The target was a bacterial four-helix bundle protein. The site lay along two helical stretches and a nearby loop, where hydrophobic side chains sit among several lysines.

Target sequence: MNKIRSYRDLEVYQRSYKLSVIVCTKIVFKLPAEEKFDLVDQLRRSSKAIPRLIAEGFGKKHQKKGFQKYLDDALAEDNETVVSLCHVRDIYSGYVNKDSVQKIIEEYEIIGKQIYKLKQSWDKFC

The binder was a nanobody of 121 residues.

Starting sequence: QVQLVETGGGSVQAGDSLTLSCAASERIFSLFVMGWYRQVPGKEREPVAALDTEDGSTNYADSVEGRFTISRDNAKNTMYLRMSSLKPEDTAVYYCAAFDLGGSSGVKDYWGQGTQVTVSS

Here is the predicted structure of the unmutated complex.
């Protein structure tokens, strides 16, 4: 059994963190200037929020429903990120590699499942 | 086998230029994104520059835009960070990194050991 001593030990934290780096360094910079304060800003904020909320929630895991609240918020940000990436794929296929964006979307769908499973596991112990 | 090795760090004066090199295995140059990160003691690593391996496009942190240039030489399996107009705030350990988006393996990251850049005022 792997010992969880930090939020950095959580697979979902690691995966969401690495994906936020990919989104912010590969995807958002390819979008047209008109999206700088709209879709670009939304994606940068929502993708970075997921690992941050997991980390914040982990710090409150001993409080009544503390972790679960933050995991719900992280799942909401994950859904927002998926929708935004679908817009990138469908509106801006001329600016980005559609297949690469689709692979990123699928990874965020996995993250959503991992957040949900982590929440379920934590509910059983609280 | 995947290896990333940074060289070219050192101490310079404010206003000077410095070029960092990242020697990497051939496989690294086929990964999803390559880039440079830096870390000041007591803070998290932050992205500096990135290069999309599919189309060669580049992007930069606001704090280095216009001063730093990321590039690569595929024949030498080497990525570069040319840093000009250096400021004391650029003092950090610089890491080269690469990210892969694997199917069943998930997202993978590869990091070098880091090279120190020190900029004196």
């Amino acid at each position: 059994m792997n010992k969880i001593r930090s939020y950095r030990d959580l697979e979902v934290y690691q995966r969401s963190y690495k994906l936020s780096v990919i989104v912010c360094t590969k995807i958002v910079f390819k979008l047209p200037a008109e999206e700088k304060f709209d879709l670009v800003d939304q994606l940068r904020r929502s993708s970075k929020a997921i690992p941050r909320l997991i980390a914040e929630g982990f710090g409150k895991k001993h409080q009544k429903k503390g972790f679960q609240k933050y995991l719900d918020d992280a799942l909401a940000e994950d859904n927002e990120t998926v929708v935004s990436l679908c817009h990138v794929r469908d509106i801006y296929s001329g600016y980005v590699n559609k297949d690469s964006v689709q692979k990123i979307i699928e990874e965020y769908e996995i993250i959503g499942k991992q957040i949900y499973k982590l929440k379920q596991s934590w509910d059983k112990f609280c | 086998q995947v290896q990333l090795v940074e060289t070219g760090g050192g101490s310079v004066q404010a206003g000077d230029s410095l070029t960092l090199s990242c020697a990497a295995s051939e496989r690294i140059f086929s990964l999803f994104v390559m880039g440079w990160y830096r870390q000041v003691p007591g803070k998290e690593r932050e992205p500096v520059a990135a290069l999309d391996t599919e189309d060669g496009s580049t992007n930069y942190a606001d704090s280095v835009e216009g001063r730093f240039t990321i590039s690569r030489d595929n024949a030498k399996n080497t990525m570069y960070l040319r840093m000009s107009s250096l400021k004391p705030e650029d003092t950090a350990v610089y890491y080269c990194a690469a990210f892969d988006l694997g199917g069943s393996s998930g997202v993978k990251d590869y990091w070098g050991q880091g090279t120190q850049v020190t900029v004196s005022s």

Numbering runs sequentially along each chain and follows no antibody scheme. All structures and outcomes here were computed, and none was checked by experiment.

In the starting model, the binder's CDR1 loop lay against target I22 and K26, while CDR2 reached T25, K26, F29 and K30. CDR3 covered K18, L19, V21, I22, K103 and I104. Each step made one substitution in the working design, the best binder up to that point.

## Step 1: A50Y

Binder A50, in CDR2, rested against target T25. Compared with the starting design, A50Y produced much looser predicted binding and was dropped. The variant had no reliable placement on the target. Alanine offers only a methyl group, and there may have been too little room beside the helix for an aromatic ring.

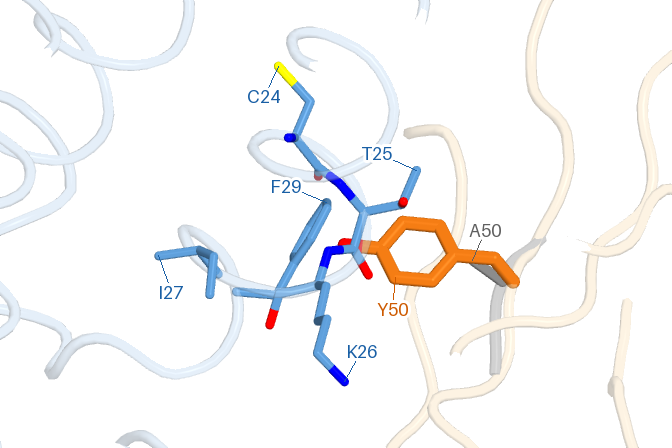
A50Y is overlaid on the earlier pose near target T25, K26 and F29, with the old side chain gray, the new one orange and target residues blue. Each close-up shows one of several predicted models, with close polar atoms joined by dashes; some don't hold up in repeat predictions, and the text doesn't count them.

## Step 2: L101I

Binder L101, in CDR3, leaned on target K103 and I104. With L101I, the binder was expected to bind more tightly, and this became the working design. Isoleucine kept both contacts and added target I22 and E107. It is just as large as leucine but branches closer to the backbone, a shape that apparently fitted better between the two helices.

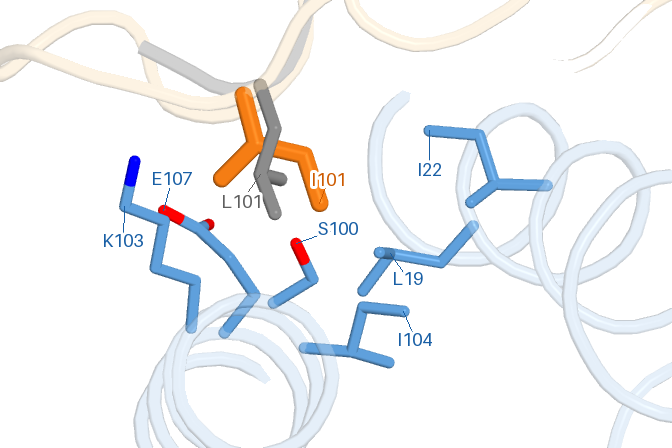
L101I is shown with target I22, K103, I104 and E107.

## Step 3: S104G

Binder S104, also in CDR3, had no lasting contact with the target. Once S104G was in the sequence, predicted affinity was about the same, so serine stayed. The glycine made a backbone hydrogen bond to target E107. Any benefit may have been offset by a floppier loop.

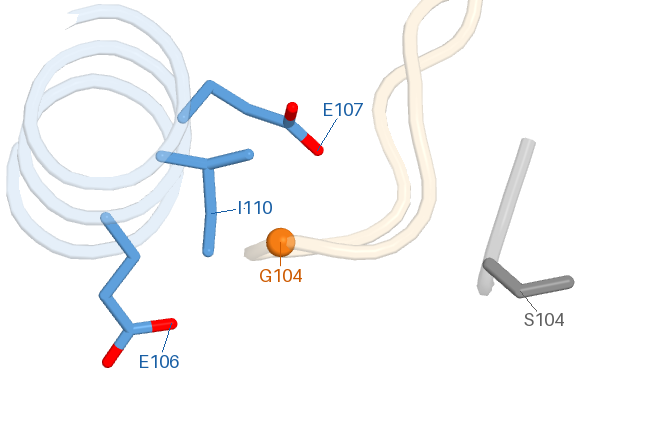
S104G appears near target E106, E107 and I110, with the old binder laid onto the new pose.

## Step 4: N59K

Binder N59, in CDR2, hydrogen-bonded to the backbone of target T25 and lay against target F29. Modelled binding suffered badly with N59K, which was rejected. No dependable pose emerged. Lysine probably could not reproduce the short amide's hydrogen bond, and it brought positive charge to an already basic surface.

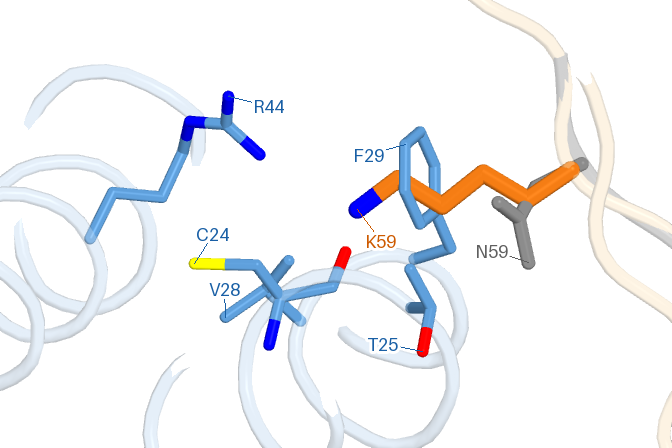
N59K is overlaid on the earlier pose near target T25, F29 and R44.

## Step 5: D55V

Binder D55, in CDR2, formed a salt bridge with target K30. Per the model, D55V probably impaired recognition of the target severely, and aspartate was retained. The position of the variant on the target was uncertain. Valine cannot pair with a lysine's charge, so losing the bridge was a likely cause.

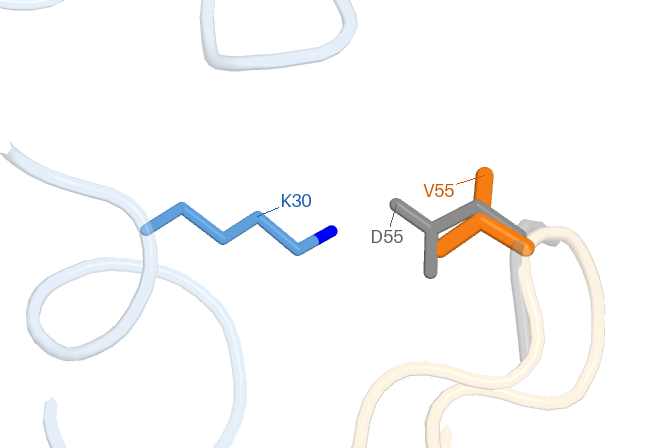
D55V is overlaid on the earlier pose beside target K30.

## Step 6: F32Y

Binder F32, in CDR1, nestled against target I22, K26, S100 and I104, with a backbone hydrogen bond to K26. Relative to the working design, F32Y gave looser predicted binding and was set aside.

Tyrosine kept the hydrogen bond and the packing with K26 and S100, but lost both isoleucines. Elsewhere, binder S57 gained a hydrogen bond to target K30, while binder F99 stopped packing against target K18. The added hydroxyl seemed to suit this hydrophobic spot poorly, perhaps nudging the ring away.

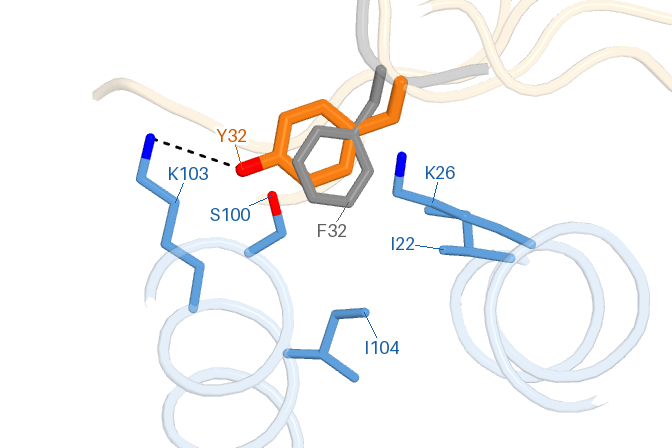
F32Y is shown with target I22, K26, S100 and I104.

## Step 7: A50K

This step returned to binder A50 and its contact with target T25. With A50K, the binder was expected to bind far less tightly, so alanine remained. The model could not place the variant with confidence. Charge repulsion may have contributed, but lysine and tyrosine are both much larger than alanine, making limited space the simpler explanation for the pair.

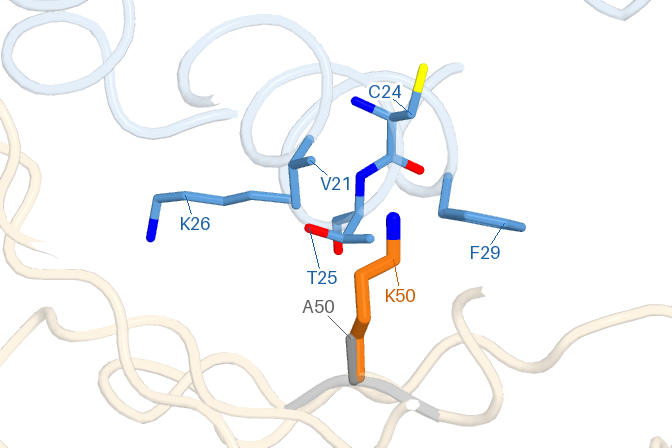
A50K is overlaid on the earlier pose near target V21, T25 and K26.

## Step 8: I101T

Binder I101 touched target I22, K103, I104 and E107. Once I101T was in place, predicted affinity was much lower, and isoleucine was kept. There was no trustworthy pose to inspect. Threonine branches like isoleucine but is smaller and polar. Together with leucine, it suggested that this position needed hydrophobic bulk first, with shape refining the fit.

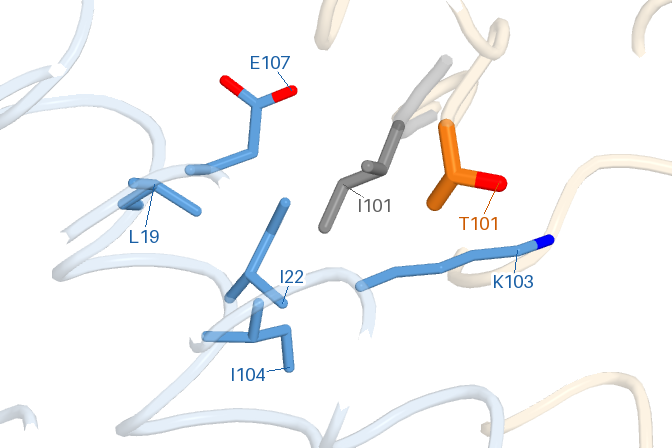
I101T is overlaid on the earlier pose near target I22, K103, I104 and E107.

## Step 9: G106R

Binder G106, in CDR3, only grazed target R15 and E107. Computed binding suffered heavily with G106R, and it was discarded. No convincing complex was found. Arginine might have paired with E107, but it could also have repelled R15 or crowded the loop.

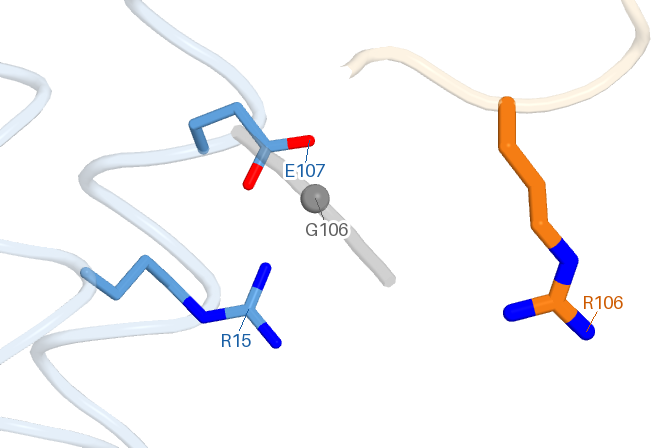
G106R is overlaid on the earlier pose near target R15 and E107.

## Step 10: G106D

The same binder glycine, at the fringe of target R15 and E107, was next given a negative charge. According to the model, G106D probably weakened recognition greatly, so glycine stayed. This pose was unreliable too. With both charges faring poorly, the loop may have needed glycine's small size or its freedom to adopt unusual backbone angles.

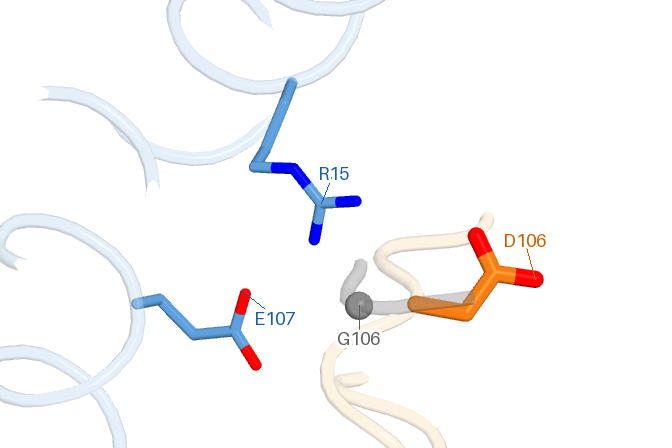
G106D is shown with target R15 and E107.

## Step 11: F99S

Binder F99, in CDR3, covered target K18, V21 and I22. Against the working design, F99S produced far looser predicted binding and was not adopted. The model settled on no clear arrangement. A small polar serine would presumably have left bare the hydrophobic patch that the ring had buried.

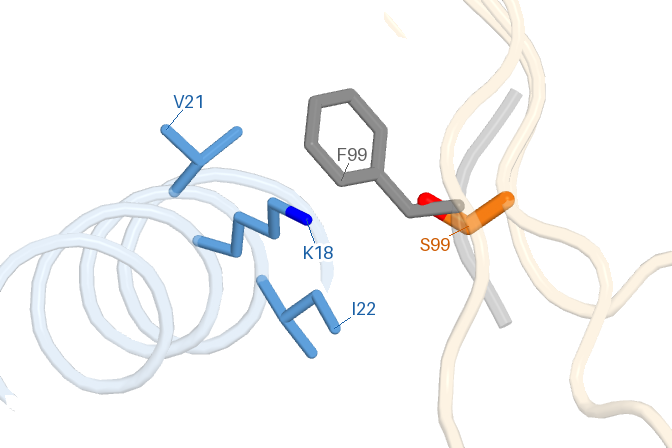
F99S is overlaid on the earlier pose near target K18, V21 and I22.

## Step 12: D52N

Binder D52, in CDR2, lay against target K26 and K30 and formed salt bridges with both. With D52N, the binder was expected to hold on much less tightly, and aspartate remained. No credible pose was obtained. Asparagine has nearly the same shape but is neutral, which pointed to charge as the important feature here.

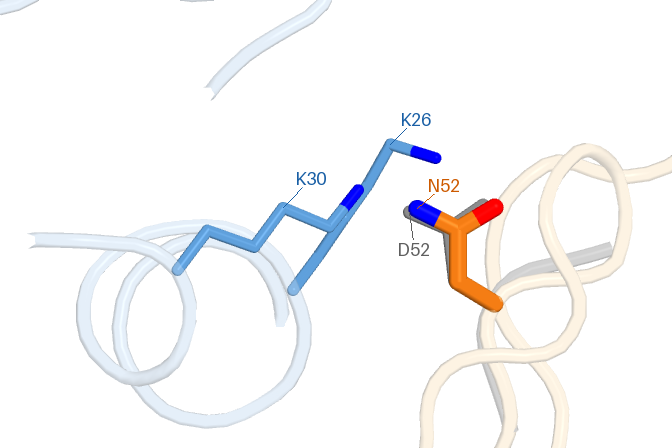
D52N is overlaid on the earlier pose beside target K26 and K30.

## Step 13: F29D

The binder's own F29, in CDR1, made no consistent contact with the target. Once F29D was in the sequence, predicted affinity was higher, and it joined L101I in the working design. The aspartate made no consistent contact either, so contacts did not explain the gain. It may have altered the loop's shape or added long-range attraction to the basic site.

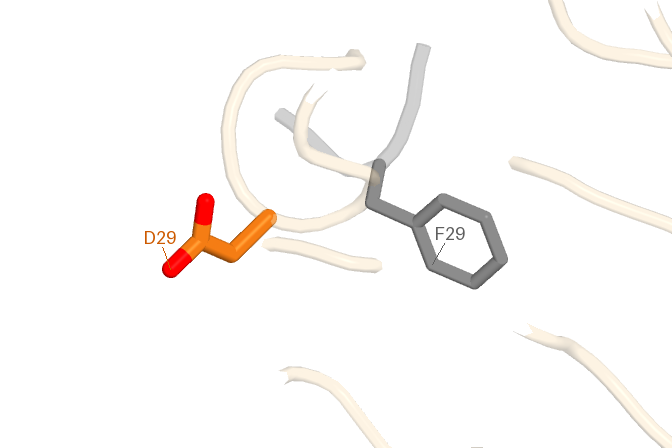
F29D is shown with the old binder laid onto the new pose and no target residue near enough to draw.

## Step 14: S57G

Binder S57, in CDR2, just brushed target K30. Modelled binding suffered sharply with S57G, so serine was retained. The variant could not be placed reliably. So light a contact hardly accounted for the loss, though glycine may have loosened the loop carrying the binder's D52, E54 and D55.

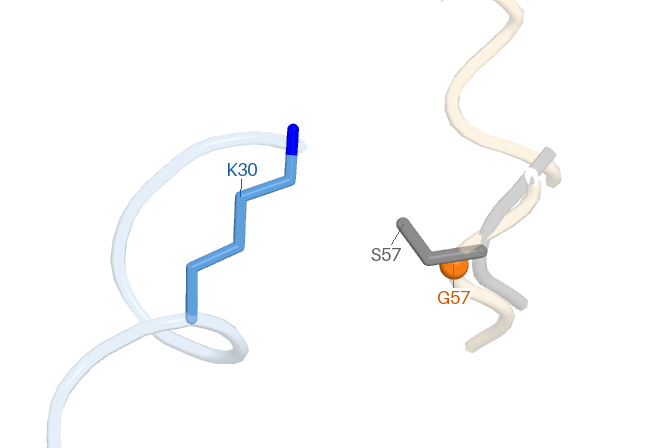
S57G is overlaid on the earlier pose beside target K30.

## Step 15: E54L

Binder E54, in CDR2, formed a salt bridge with target K26, hydrogen-bonded to target N97 and S100, and rested against N97. Per the model, E54L probably impaired recognition severely, and it was rejected. The binder took a different pose, with leucine against target I4 and F58. Leucine can make neither the bridge nor the side-chain hydrogen bonds, which likely helped hold the original orientation.

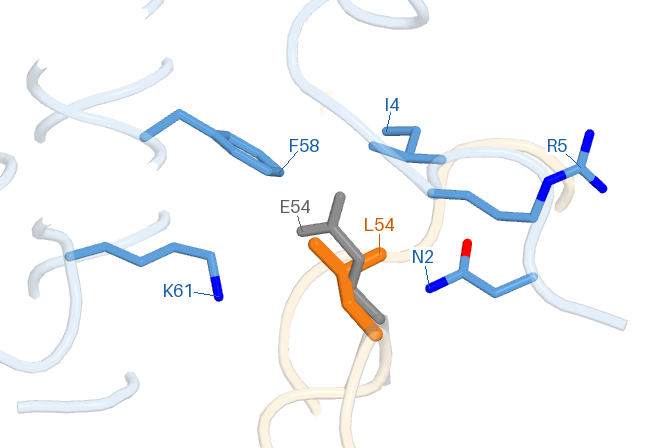
E54L appears near target I4 and F58, with the old binder laid onto the new pose.

## Step 16: E54G

Binder E54, with its links to target K26, N97 and S100, was then changed to glycine. Compared with the working design, E54G produced much looser predicted binding and was dropped. The pose changed again, leaving glycine only faintly touching target R5. Since a bulky replacement and a tiny one both displaced the binder, the missing carboxylate was the likely common cause.

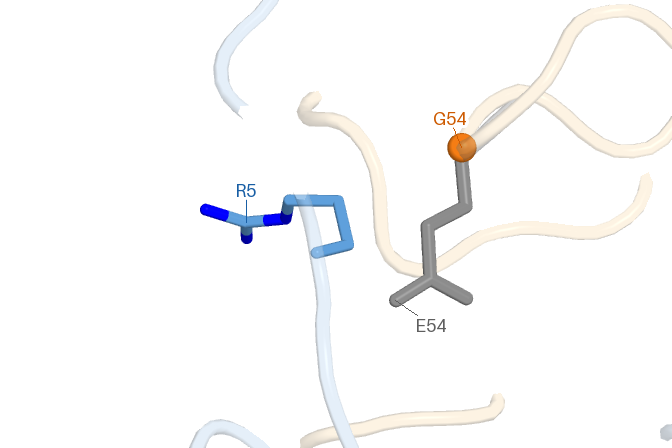
E54G appears near target R5, with the old binder laid onto the new pose.

## What this target wants

The best design carried L101I and F29D. It was predicted to bind far better than the starting nanobody, although confidence in its interface was only moderate.

Final sequence: QVQLVETGGGSVQAGDSLTLSCAASERIDSLFVMGWYRQVPGKEREPVAALDTEDGSTNYADSVEGRFTISRDNAKNTMYLRMSSLKPEDTAVYYCAAFDIGGSSGVKDYWGQGTQVTVSS

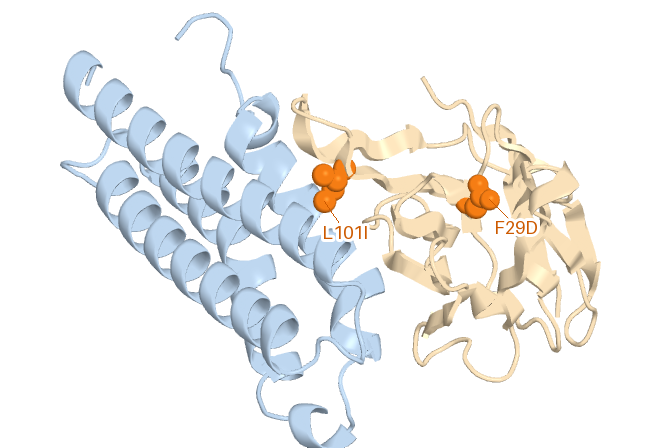
The final complex has the target in pale blue, the binder in pale orange and the side chains that differ from the start as orange spheres.

The predictions favored a hydrophobic core on the binder: phenylalanine at 32 against target I22 and I104, phenylalanine at 99 over target K18, V21 and I22, and isoleucine at 101 spanning the helices. Beside it they favored acidic side chains, with binder D52, E54 and D55 meeting target K26 and K30, and binder N59 bonding to the backbone of target T25. Binder V107 and D109 also contacted target K18, but neither was varied.

Several binder positions with little or no contact mattered too, with the models preferring aspartate at 29, serine at 57 and glycine at 106. The changes to avoid, by these predictions, were adding polarity to the core, neutralizing the CDR2 acids, putting lysine at 59, and placing large side chains at 50 or charged ones at 106.